# Refining a minibinder against a Fido domain

The binder covers a mixed surface on a Fido domain-containing protein from Rhodobacterales: hydrophobic side chains from neighbouring helices, bordered by charged residues and loops with exposed backbone.

Target sequence: MPRFEPLSELKDTRFLNREDVDFFHEEILNPGQILGYKCLPDLLGAIGRPVNALYYDPDCDLVKVAAYYWHGISTSHGYIDGNKRTGFVSATNFLLMNGISFEAPDHAVGRMIEKLFENNTAEGDHFDLDVLENILRRHCHWS

Starting minibinder, 75 residues: DEEEIREKIKEILEEKIKEVSEKYEKLIEAIKESDEFSEEEKEEILKKLDRKMERKLVLLITLKKNPDLLFGYFQ

In silico complex, binder last:
């Protein structure tokens, strides 16, 4: 497993803003899906949470921040459609902006992620951040 | 078959990355050479352009590395 320095030891972490996430959302919607916000305050909370990790999670690193983006945006219901896709793409784009590439194995990333969200209700409320973080750590490397 | 389609998508995205890079480089140079803006105004415009270029390029690179995202397998 690659090791990453704690966020507190980094000086210039490039965090996402809402304009970034909106752009990703618009570009990755499937045909027939509806563009637009369902609950903008929920989206803004999801985007702000990873920035706050500097103060509340001293062992947090770039991969954990990406997991915060993925989990927060996916579960926020901030958009009408595409929250899960936007969350994943936002997390991986955040990592790439900070020099870390995500590369899944030969299998379809979408099928892997969809299975995880389908099984979430079967496990109750314990799926989420830790599982997403583990997926990211297994597939990330410095660019 | 799927592997051939994936390779075709990667080639298309590679060309799109070059197109976006070239378009933004030309636009950035045009702003730098303009007489319509103060140096302070140029700095602000260039900062916004750099960010717009960055978000487009990281998305294209992510899609090139993960072409299955274009198949619409999850929400």
């Amino acid at each position: 497993m690659p090791r990453f320095e704690p966020l507190s030891e980094l000086k210039d972490t490039r965090f996402l803003n809402r304009e970034d996430v909106d752009f990703f959302h618009e570009e990755i919607l499937n045909p027939g899906q509806i563009l637009g916000y369902k609950c903008l305050p929920d989206l803004l909370g999801a985007i702000g949470r990873p920035v706050n990790a500097l103060y509340y999670d001293p062992d947090c690193d770039l991969v954990k921040v990406a997991a915060y983006y993925w989990h927060g945006i996916s579960t926020s219901h901030g958009y009408i459609d595409g929250n899960k896709r936007t969350g994943f793409v936002s997390a991986t784009n955040f990592l790439l902006m900070n020099g870390i590439s995500f590369e899944a194995p030969d299998h379809a990333v979408g099928r892997m992620i969809e299975k995880l969200f389908e099984n979430n209700t079967a496990e109750g409320d314990h799926f989420d951040l830790d599982v997403l973080e583990n997926i990211l750590r297994r597939h990330c490397h410095w660019s | 078959d799927e592997e051939e389609i994936r390779e075709k998508i990667k080639e298309i995205l590679e060309e799109k990355i070059k197109e976006v890079s070239e378009k933004y480089e030309k636009l950035i140079e045009a702003i730098k050479e303009s007489d319509e803006f103060s140096e302070e105004e140029k700095e602000e415009i260039l900062k916004k352009l750099d960010r717009k270029m960055e978000r487009k390029l990281v998305l294209l690179i992510t899609l090139k590395k993960n072409p299955d995202l274009l198949f619409g397998y999850f929400q």

The binder's second helix lays V58, L59 and I61 across a patch formed by target F23, F24, L96 and M97. Around it, binder R51 and R55 form salt bridges with target D20, binder E54 with target R14, and binder K65 with target E103. The third helix reaches target R85 and F88 through L69.

All structures and binding changes here are computed predictions, and none has been confirmed by measurement. Each round mutates the best design so far.

## Round 1: R55Y and L69V

How do R55Y and L69V alter the interaction with the target?

Result: The predicted interaction is greatly diminished. In the starting design, binder R55 pairs with target E19 and D20, while binder L69 rests on target F88. Tyrosine lacks the charge and valine has less reach, so either could be responsible, but the variant cannot be placed reliably on the target. Both mutations are dropped.

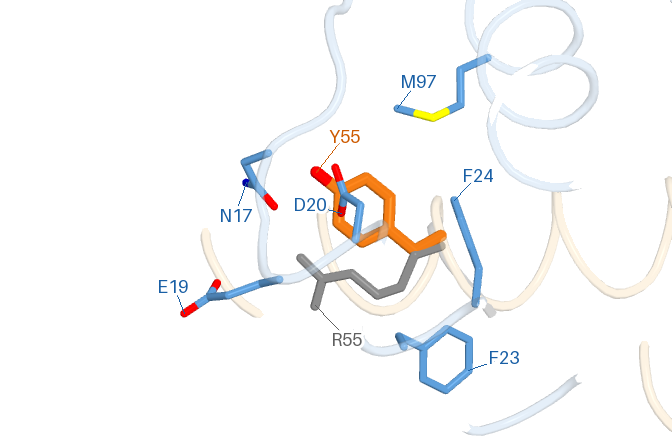
R55Y, laid onto the earlier pose near target E19, D20 and F23, with the old side chain gray, the new one orange and target residues blue. Only one of the repeated predictions is pictured each time, with dashes for its possible hydrogen bonds; a bond that most other predictions lack is treated as absent in the text.

## Round 2: R51I and L59F

What is the binding consequence of R51I with L59F?

Result: Sharply reduced predicted binding, so neither is kept. No trustworthy bound structure emerges. Isoleucine cannot reproduce binder R51's salt bridge to target D20 or its hydrogen bond to the target F15 backbone. Phenylalanine may also crowd the space that binder L59 fills against target F23, F24 and E27.

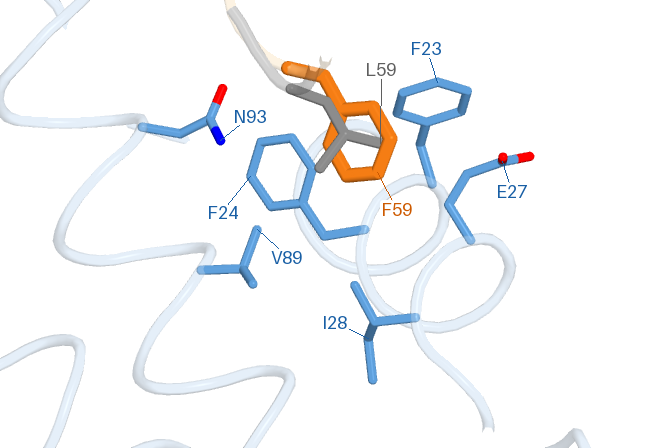
L59F beside target F23, F24 and E27.

## Round 3: E54D and Q75W

Do E54D and Q75W make this a weaker binder?

Result: No, predicted binding is about unchanged. The shorter binder D54 keeps the salt bridge to target R14 but no longer reaches M97. Binder W75 trades hydrogen bonds for packing against target K84, R85, F88 and I113, while its neighbour F74 loses some contact. Gains and losses may cancel, and the starting design stays.

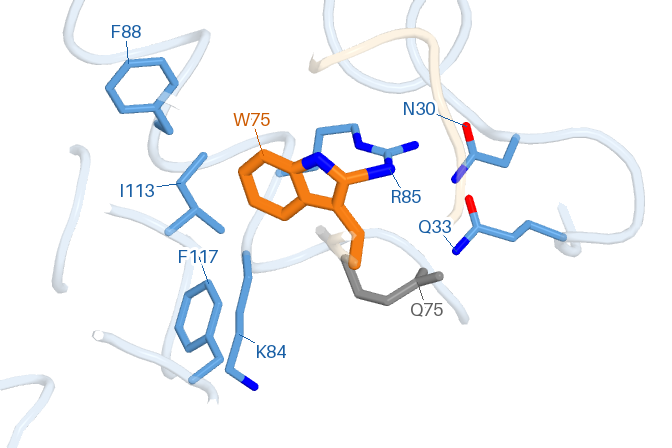
Q75W among target K84, R85, F88 and I113.

## Round 4: L70V and Y73Q

Can I order L70V with Y73Q without worrying about losing binding?

Result: Yes, binding is predicted to improve. Binder V70 settles against target I28, where leucine has no steady partner. Binder Q73 gives up tyrosine's packing on target G110 and R111 and hydrogen bonds to the backbone of target E27 and L29, a role that suits an amide. Binder L69 also packs more widely. The pair may seat the third helix better, and both are carried forward.

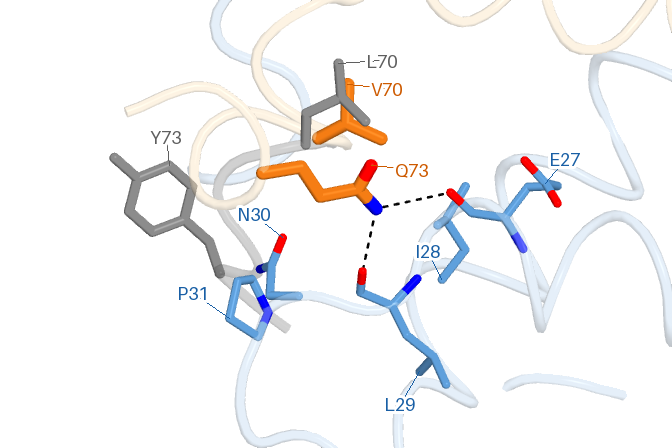
Y73Q and L70V near target E27, I28 and L29, with the old binder laid onto the new pose.

## Round 5: D50Y, E54Y, L59D and V70E

What do D50Y, E54Y, L59D and V70E do to the interaction?

Result: The computed interaction is much weaker, and the set is discarded. Without a dependable pose, the reasons are inferred. Binder positions 59 and 70 would bring negative charges against hydrophobic target F23, F24 and I28, while the tyrosines remove the acids near target R14.

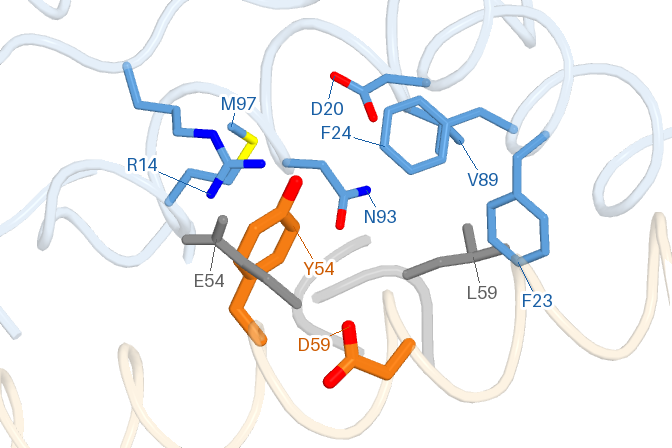
E54Y and L59D with target R14, F23, F24 and M97.

## Round 6: R51H, E54L, L59I and K65R

How does binding respond to R51H, E54L, L59I and K65R?

Result: A large predicted loss, so the set is dropped. The mutations remove the charges that pair binder R51 and E54 with target D20 and R14. They also reshape binder L59, beside target F23, and binder K65, which bonds to target S101 and E103. The variant's placement is uncertain, so contacts cannot identify the cause.

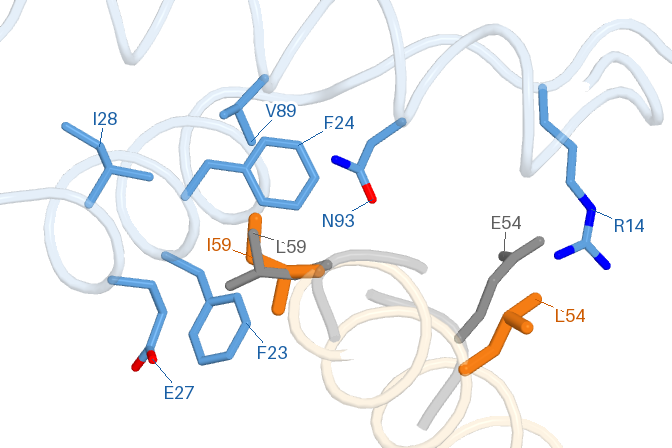
L59I and E54L near target R14, F23 and F24.

## Round 7: D50L, E54R, K65D and L69K

Is the binder weaker with D50L, E54R, K65D and L69K?

Result: Yes, it is predicted to be far weaker, and none is retained. No convincing complex is found, but charge offers an explanation. Binder R54 would face target R14, with the nearby acid at binder position 50 gone, and binder D65 would face target E103. Binder K69 puts a charge where leucine meets target F88, V89 and V109.

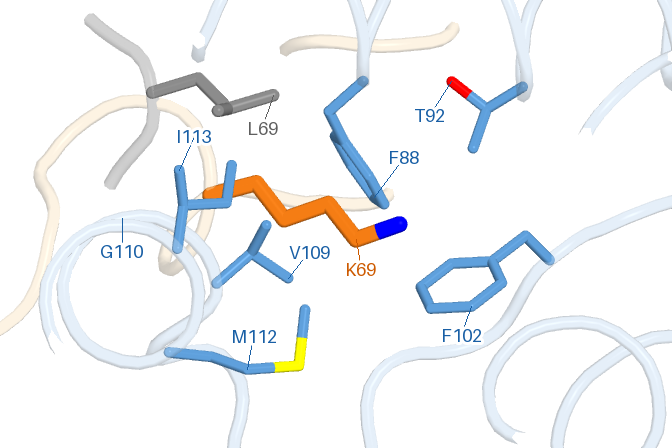
L69K, laid onto the earlier pose, near target F88, F102 and V109.

## Round 8: K10E, E54K, V58F and L69N

Can I introduce K10E, E54K, V58F and L69N and expect to keep binding?

Result: No, binding is expected to drop steeply. Binder K10 has no steady contact to lose, but K54 would repel target R14. Binder F58 may overfill valine's place between target F24 and L96, and binder N69 replaces a hydrophobic anchor. With no reliable pose these remain guesses, and the set is left behind.

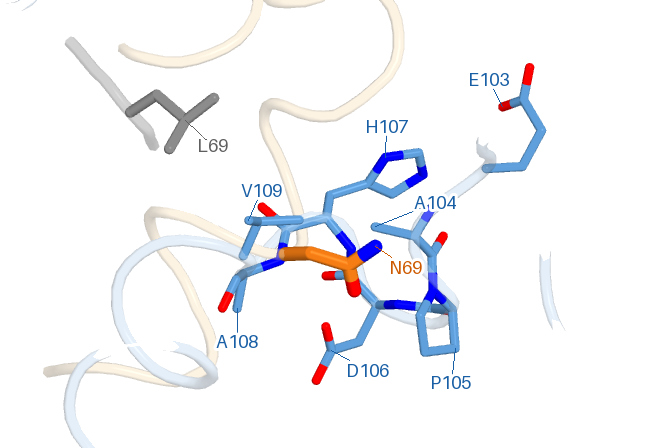
L69N, laid onto the earlier pose, beside target residues E103 to V109.

## Round 9: N66Y and F71I

How do N66Y and F71I change the interaction?

Result: The predicted interaction is enhanced. In the binder's loop, N66 touches only target V109. Tyrosine keeps that contact, adds packing against target F102, and hydrogen bonds to the backbone of target F102 and A104. Binder position 71 has no lasting contact before or after, so Y66 is the likelier contributor, though it is not tested alone. Both join the best design so far.

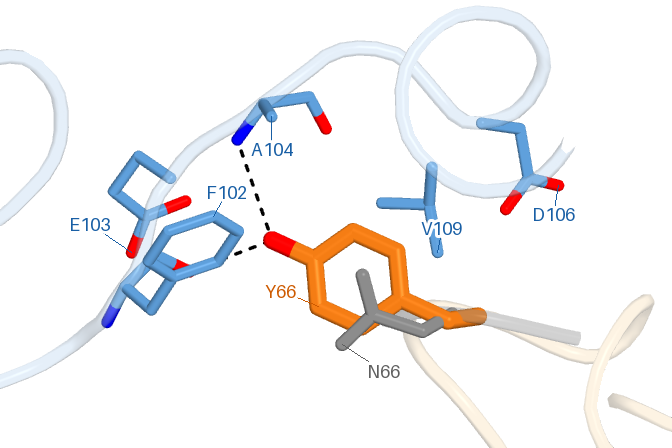
N66Y beside target F102, A104 and V109.

## Round 10: R6I, R51N, E54Q and Y66I

What do R6I, R51N, E54Q and Y66I mean for binding?

Result: Greatly reduced binding in the prediction. Binder N51 and Q54 only graze target R14, losing the salt bridges to target D20 and R14. Binder I66 adds contact with target F88 and T92 but cannot make tyrosine's hydrogen bonds, and binder I6 meets target D106. The new packing apparently fails to cover the losses, so none is kept.

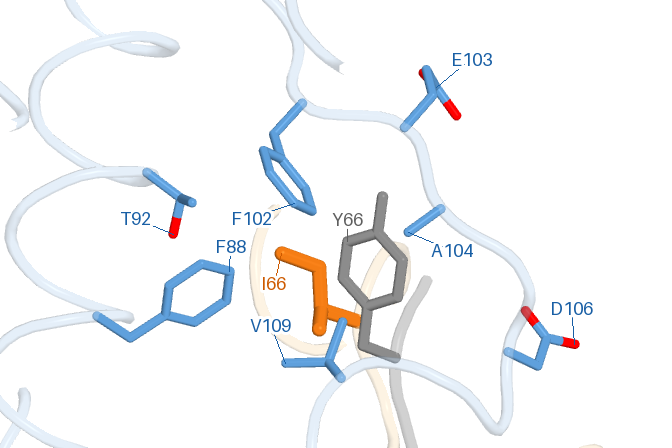
Y66I among target F88, T92, F102 and V109.

## Round 11: E54I and L59I

Do E54I and L59I weaken the binder?

Result: No, modelled binding stays about the same. Binder I54 loses the salt bridge to target R14 but still leans on M97, suggesting that this bridge is dispensable. Binder I59 preserves leucine's contacts with target F23, F24 and E27 and adds V89. The best design so far stands.

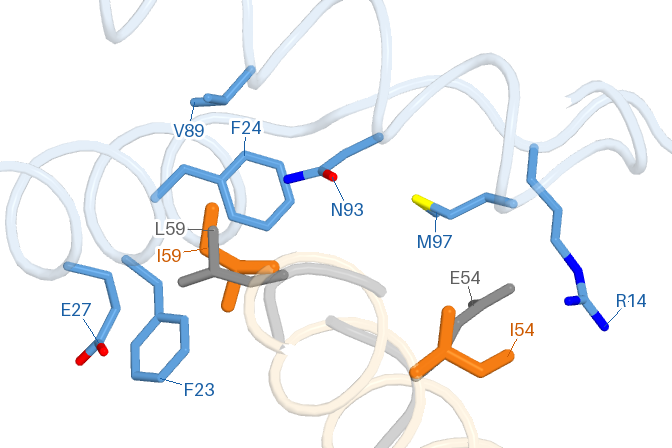
L59I and E54I with target F23, F24, V89 and M97.

## Round 12: R55H and L63Y

Can I order R55H with L63Y and count on keeping binding?

Result: No, a large drop is predicted, and both are discarded. Histidine is short and mostly neutral, so it probably cannot replace binder R55's salt bridges to target E19 and D20. Binder Y63 adds bulk where leucine just brushes target I28. No credible bound arrangement is available to check either idea.

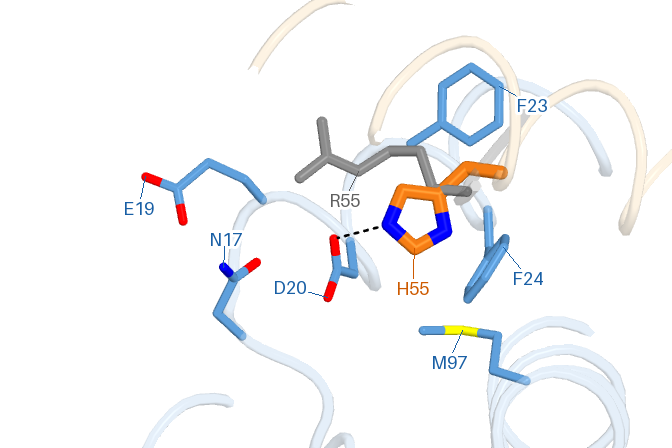
R55H near target E19, D20 and F23.

## Round 13: L63I and Q73F

How is the interaction affected by L63I and Q73F?

Result: The computed interaction is diminished, so neither stays. Binder I63, like leucine, hardly meets target I28. Binder F73 rests against target N30, but its ring cannot hydrogen bond to the backbone of target E27 and L29. Losing those bonds is the likelier cost.

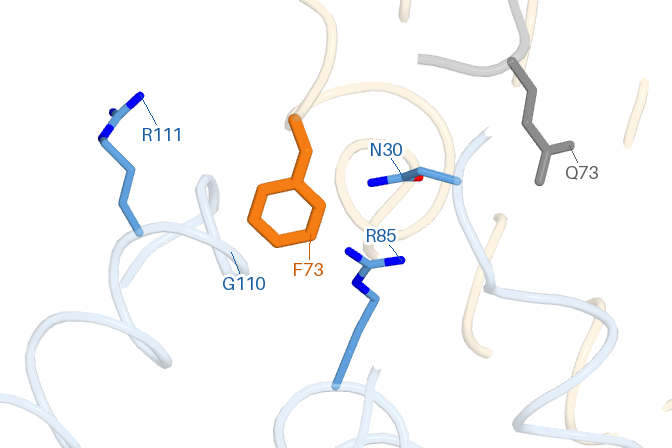
Q73F near target N30, R85 and R111, with the old binder laid onto the new pose.

## Round 14: R51I and V58A

What happens to binding with R51I and V58A?

Result: A steep predicted decline, and both are dropped. Binder I51 loses arginine's bonds to target D20 and F15. Binder A58 reaches only target L96, whereas valine also touches F24, N93 and M97. Binder R55 loses its bridge to target E19 too, so the second helix seems to loosen at several points.

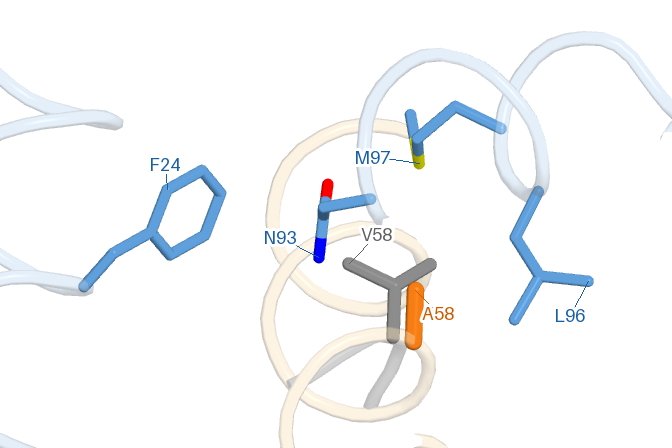
V58A facing target F24, N93, L96 and M97.

## Round 15: K10R and K56A

Does the design bind more weakly with K10R and K56A?

Result: No, computed binding is essentially unchanged. Binder position 10 stays positive and still only skims target D106. Binder A56 touches target F23 as lysine does, which suggests that this contact needs neither length nor charge. Neither mutation is adopted.

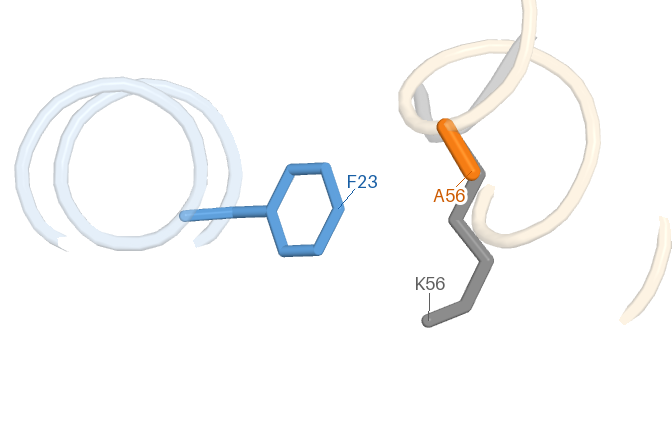
K56A beside target F23.

## Round 16: R51W and L69F

Can I make R51W and L69F without giving up binding?

Result: No, binding is expected to fall sharply, so both are set aside. Binder F69 touches more of the target, adding I28, V89, V109 and I113. However, binder W51 lies on target R14 and M97 without bonding to D20, and binder R55 loses target E19. The polar losses may dominate, or the larger rings may fit poorly.

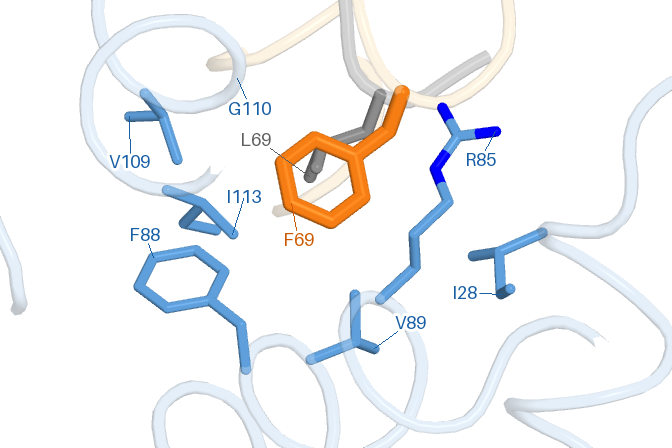
L69F among target I28, R85, F88 and V109.

## Round 17: R51H, E54L, K56H and Y66F

How do R51H, E54L, K56H and Y66F alter the interaction?

Result: The modelled interaction is enhanced, and all four are carried forward. Binder H51 holds target D20 through a hydrogen bond. Binder L54 lies against target R14 and M97, while binder D50 takes over the salt bridge to R14. Binder H56 stays on target F23, and binder F66 fits against target F102, A104 and V109, suggesting that tyrosine's hydroxyl is optional. No single mutation can claim the gain. R51H and E54L also appear in round 6, so that loss probably depends on the accompanying residues.

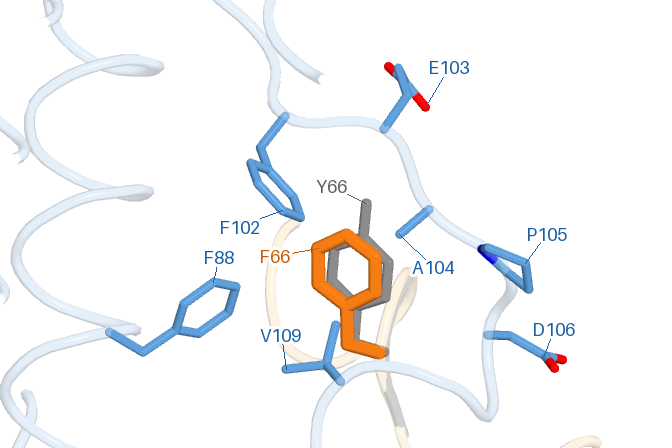
Y66F beside target F102, A104 and V109.

## Round 18: L59P and K65H

What is the effect of L59P and K65H on binding?

Result: Severely reduced predicted binding, so neither is kept. The variant finds no well-defined position on the target. Proline probably distorts the binder's second helix where it crosses target F23 and F24, and binder H65 is unlikely to sustain the salt bridge to target E103.

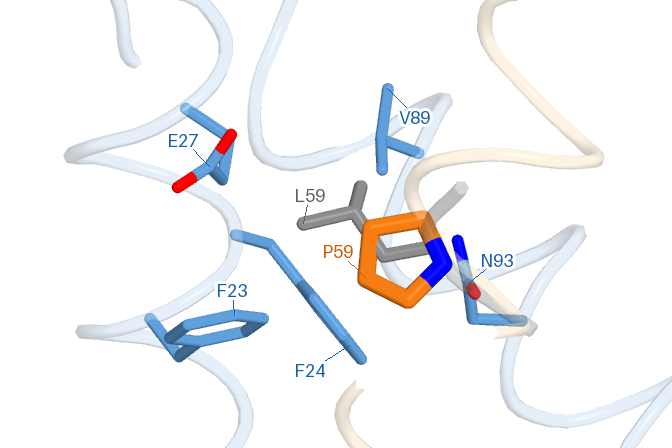
L59P facing target F23, F24 and E27.

## Round 19: K65M and V70L

Do K65M and V70L make the binder weaker?

Result: Yes, it is predicted to be weaker, and both are dropped. Without lysine's amino group, binder M65 loses the salt bridge to target E103 and the hydrogen bond to the target F102 backbone. Binder L70, although larger than valine, makes only glancing contact with target I28. Either change could explain the decline.

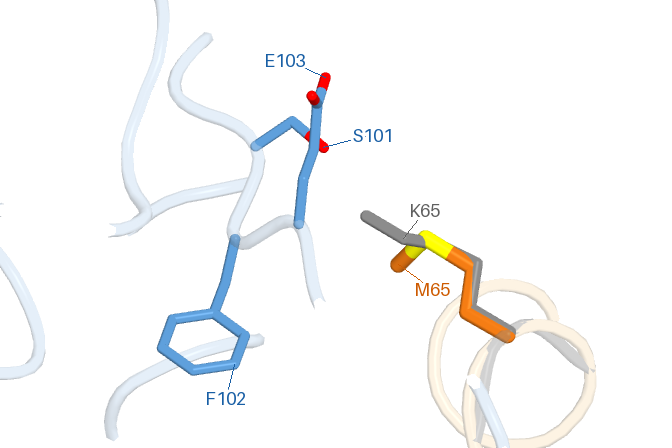
K65M near target S101, F102 and E103.

## The best design overall

The design from round 17 is the overall best, with a confidently modelled interface and far better predicted binding than the start. It carries R51H, E54L, K56H, N66F, L70V, F71I and Y73Q.

Final sequence: DEEEIREKIKEILEEKIKEVSEKYEKLIEAIKESDEFSEEEKEEILKKLDHKMLRHLVLLITLKKFPDLVIGQFQ

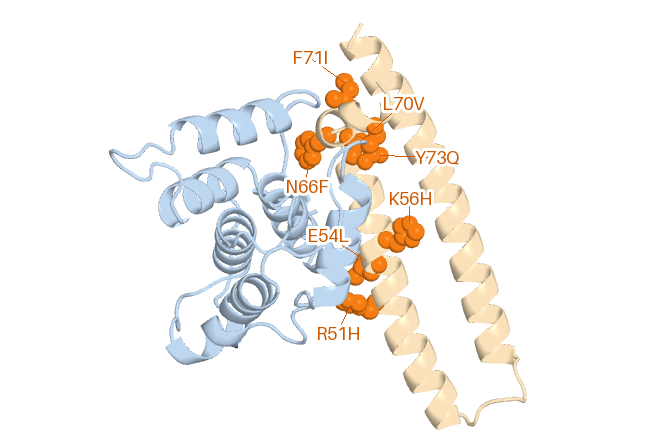
The whole final complex, with the target pale blue, the binder pale orange and side chains that differ from the start as orange spheres.

## What this target wants from a binder

Every round combines mutations, so preferences at single positions are inferences. On the binder's second helix, the predictions favor engaging target D20 with R55 and a hydrogen bond donor, histidine or arginine, at position 51. They favor medium aliphatic side chains on the hydrophobic patch, valine at 58 and leucine or isoleucine at 59, and lysine at 65 for target E103.

Further along the binder, they favor an aromatic ring at 66 against target F102 and V109, leucine at 69 on target F88, valine at 70 on target I28, and glutamine at 73 for the backbone of target E27 and L29. Binder positions 54 and 56 are more forgiving: 54 accepts acidic or aliphatic residues, and 56 accepts lysine, alanine or histidine.

The predictions argue against placing like charges opposite target R14 or E103, putting charges on hydrophobic contacts, inserting proline into the second helix, or changing side-chain size at binder positions 58, 59 and 69. They favor extra packing when the polar anchors around it stay in place.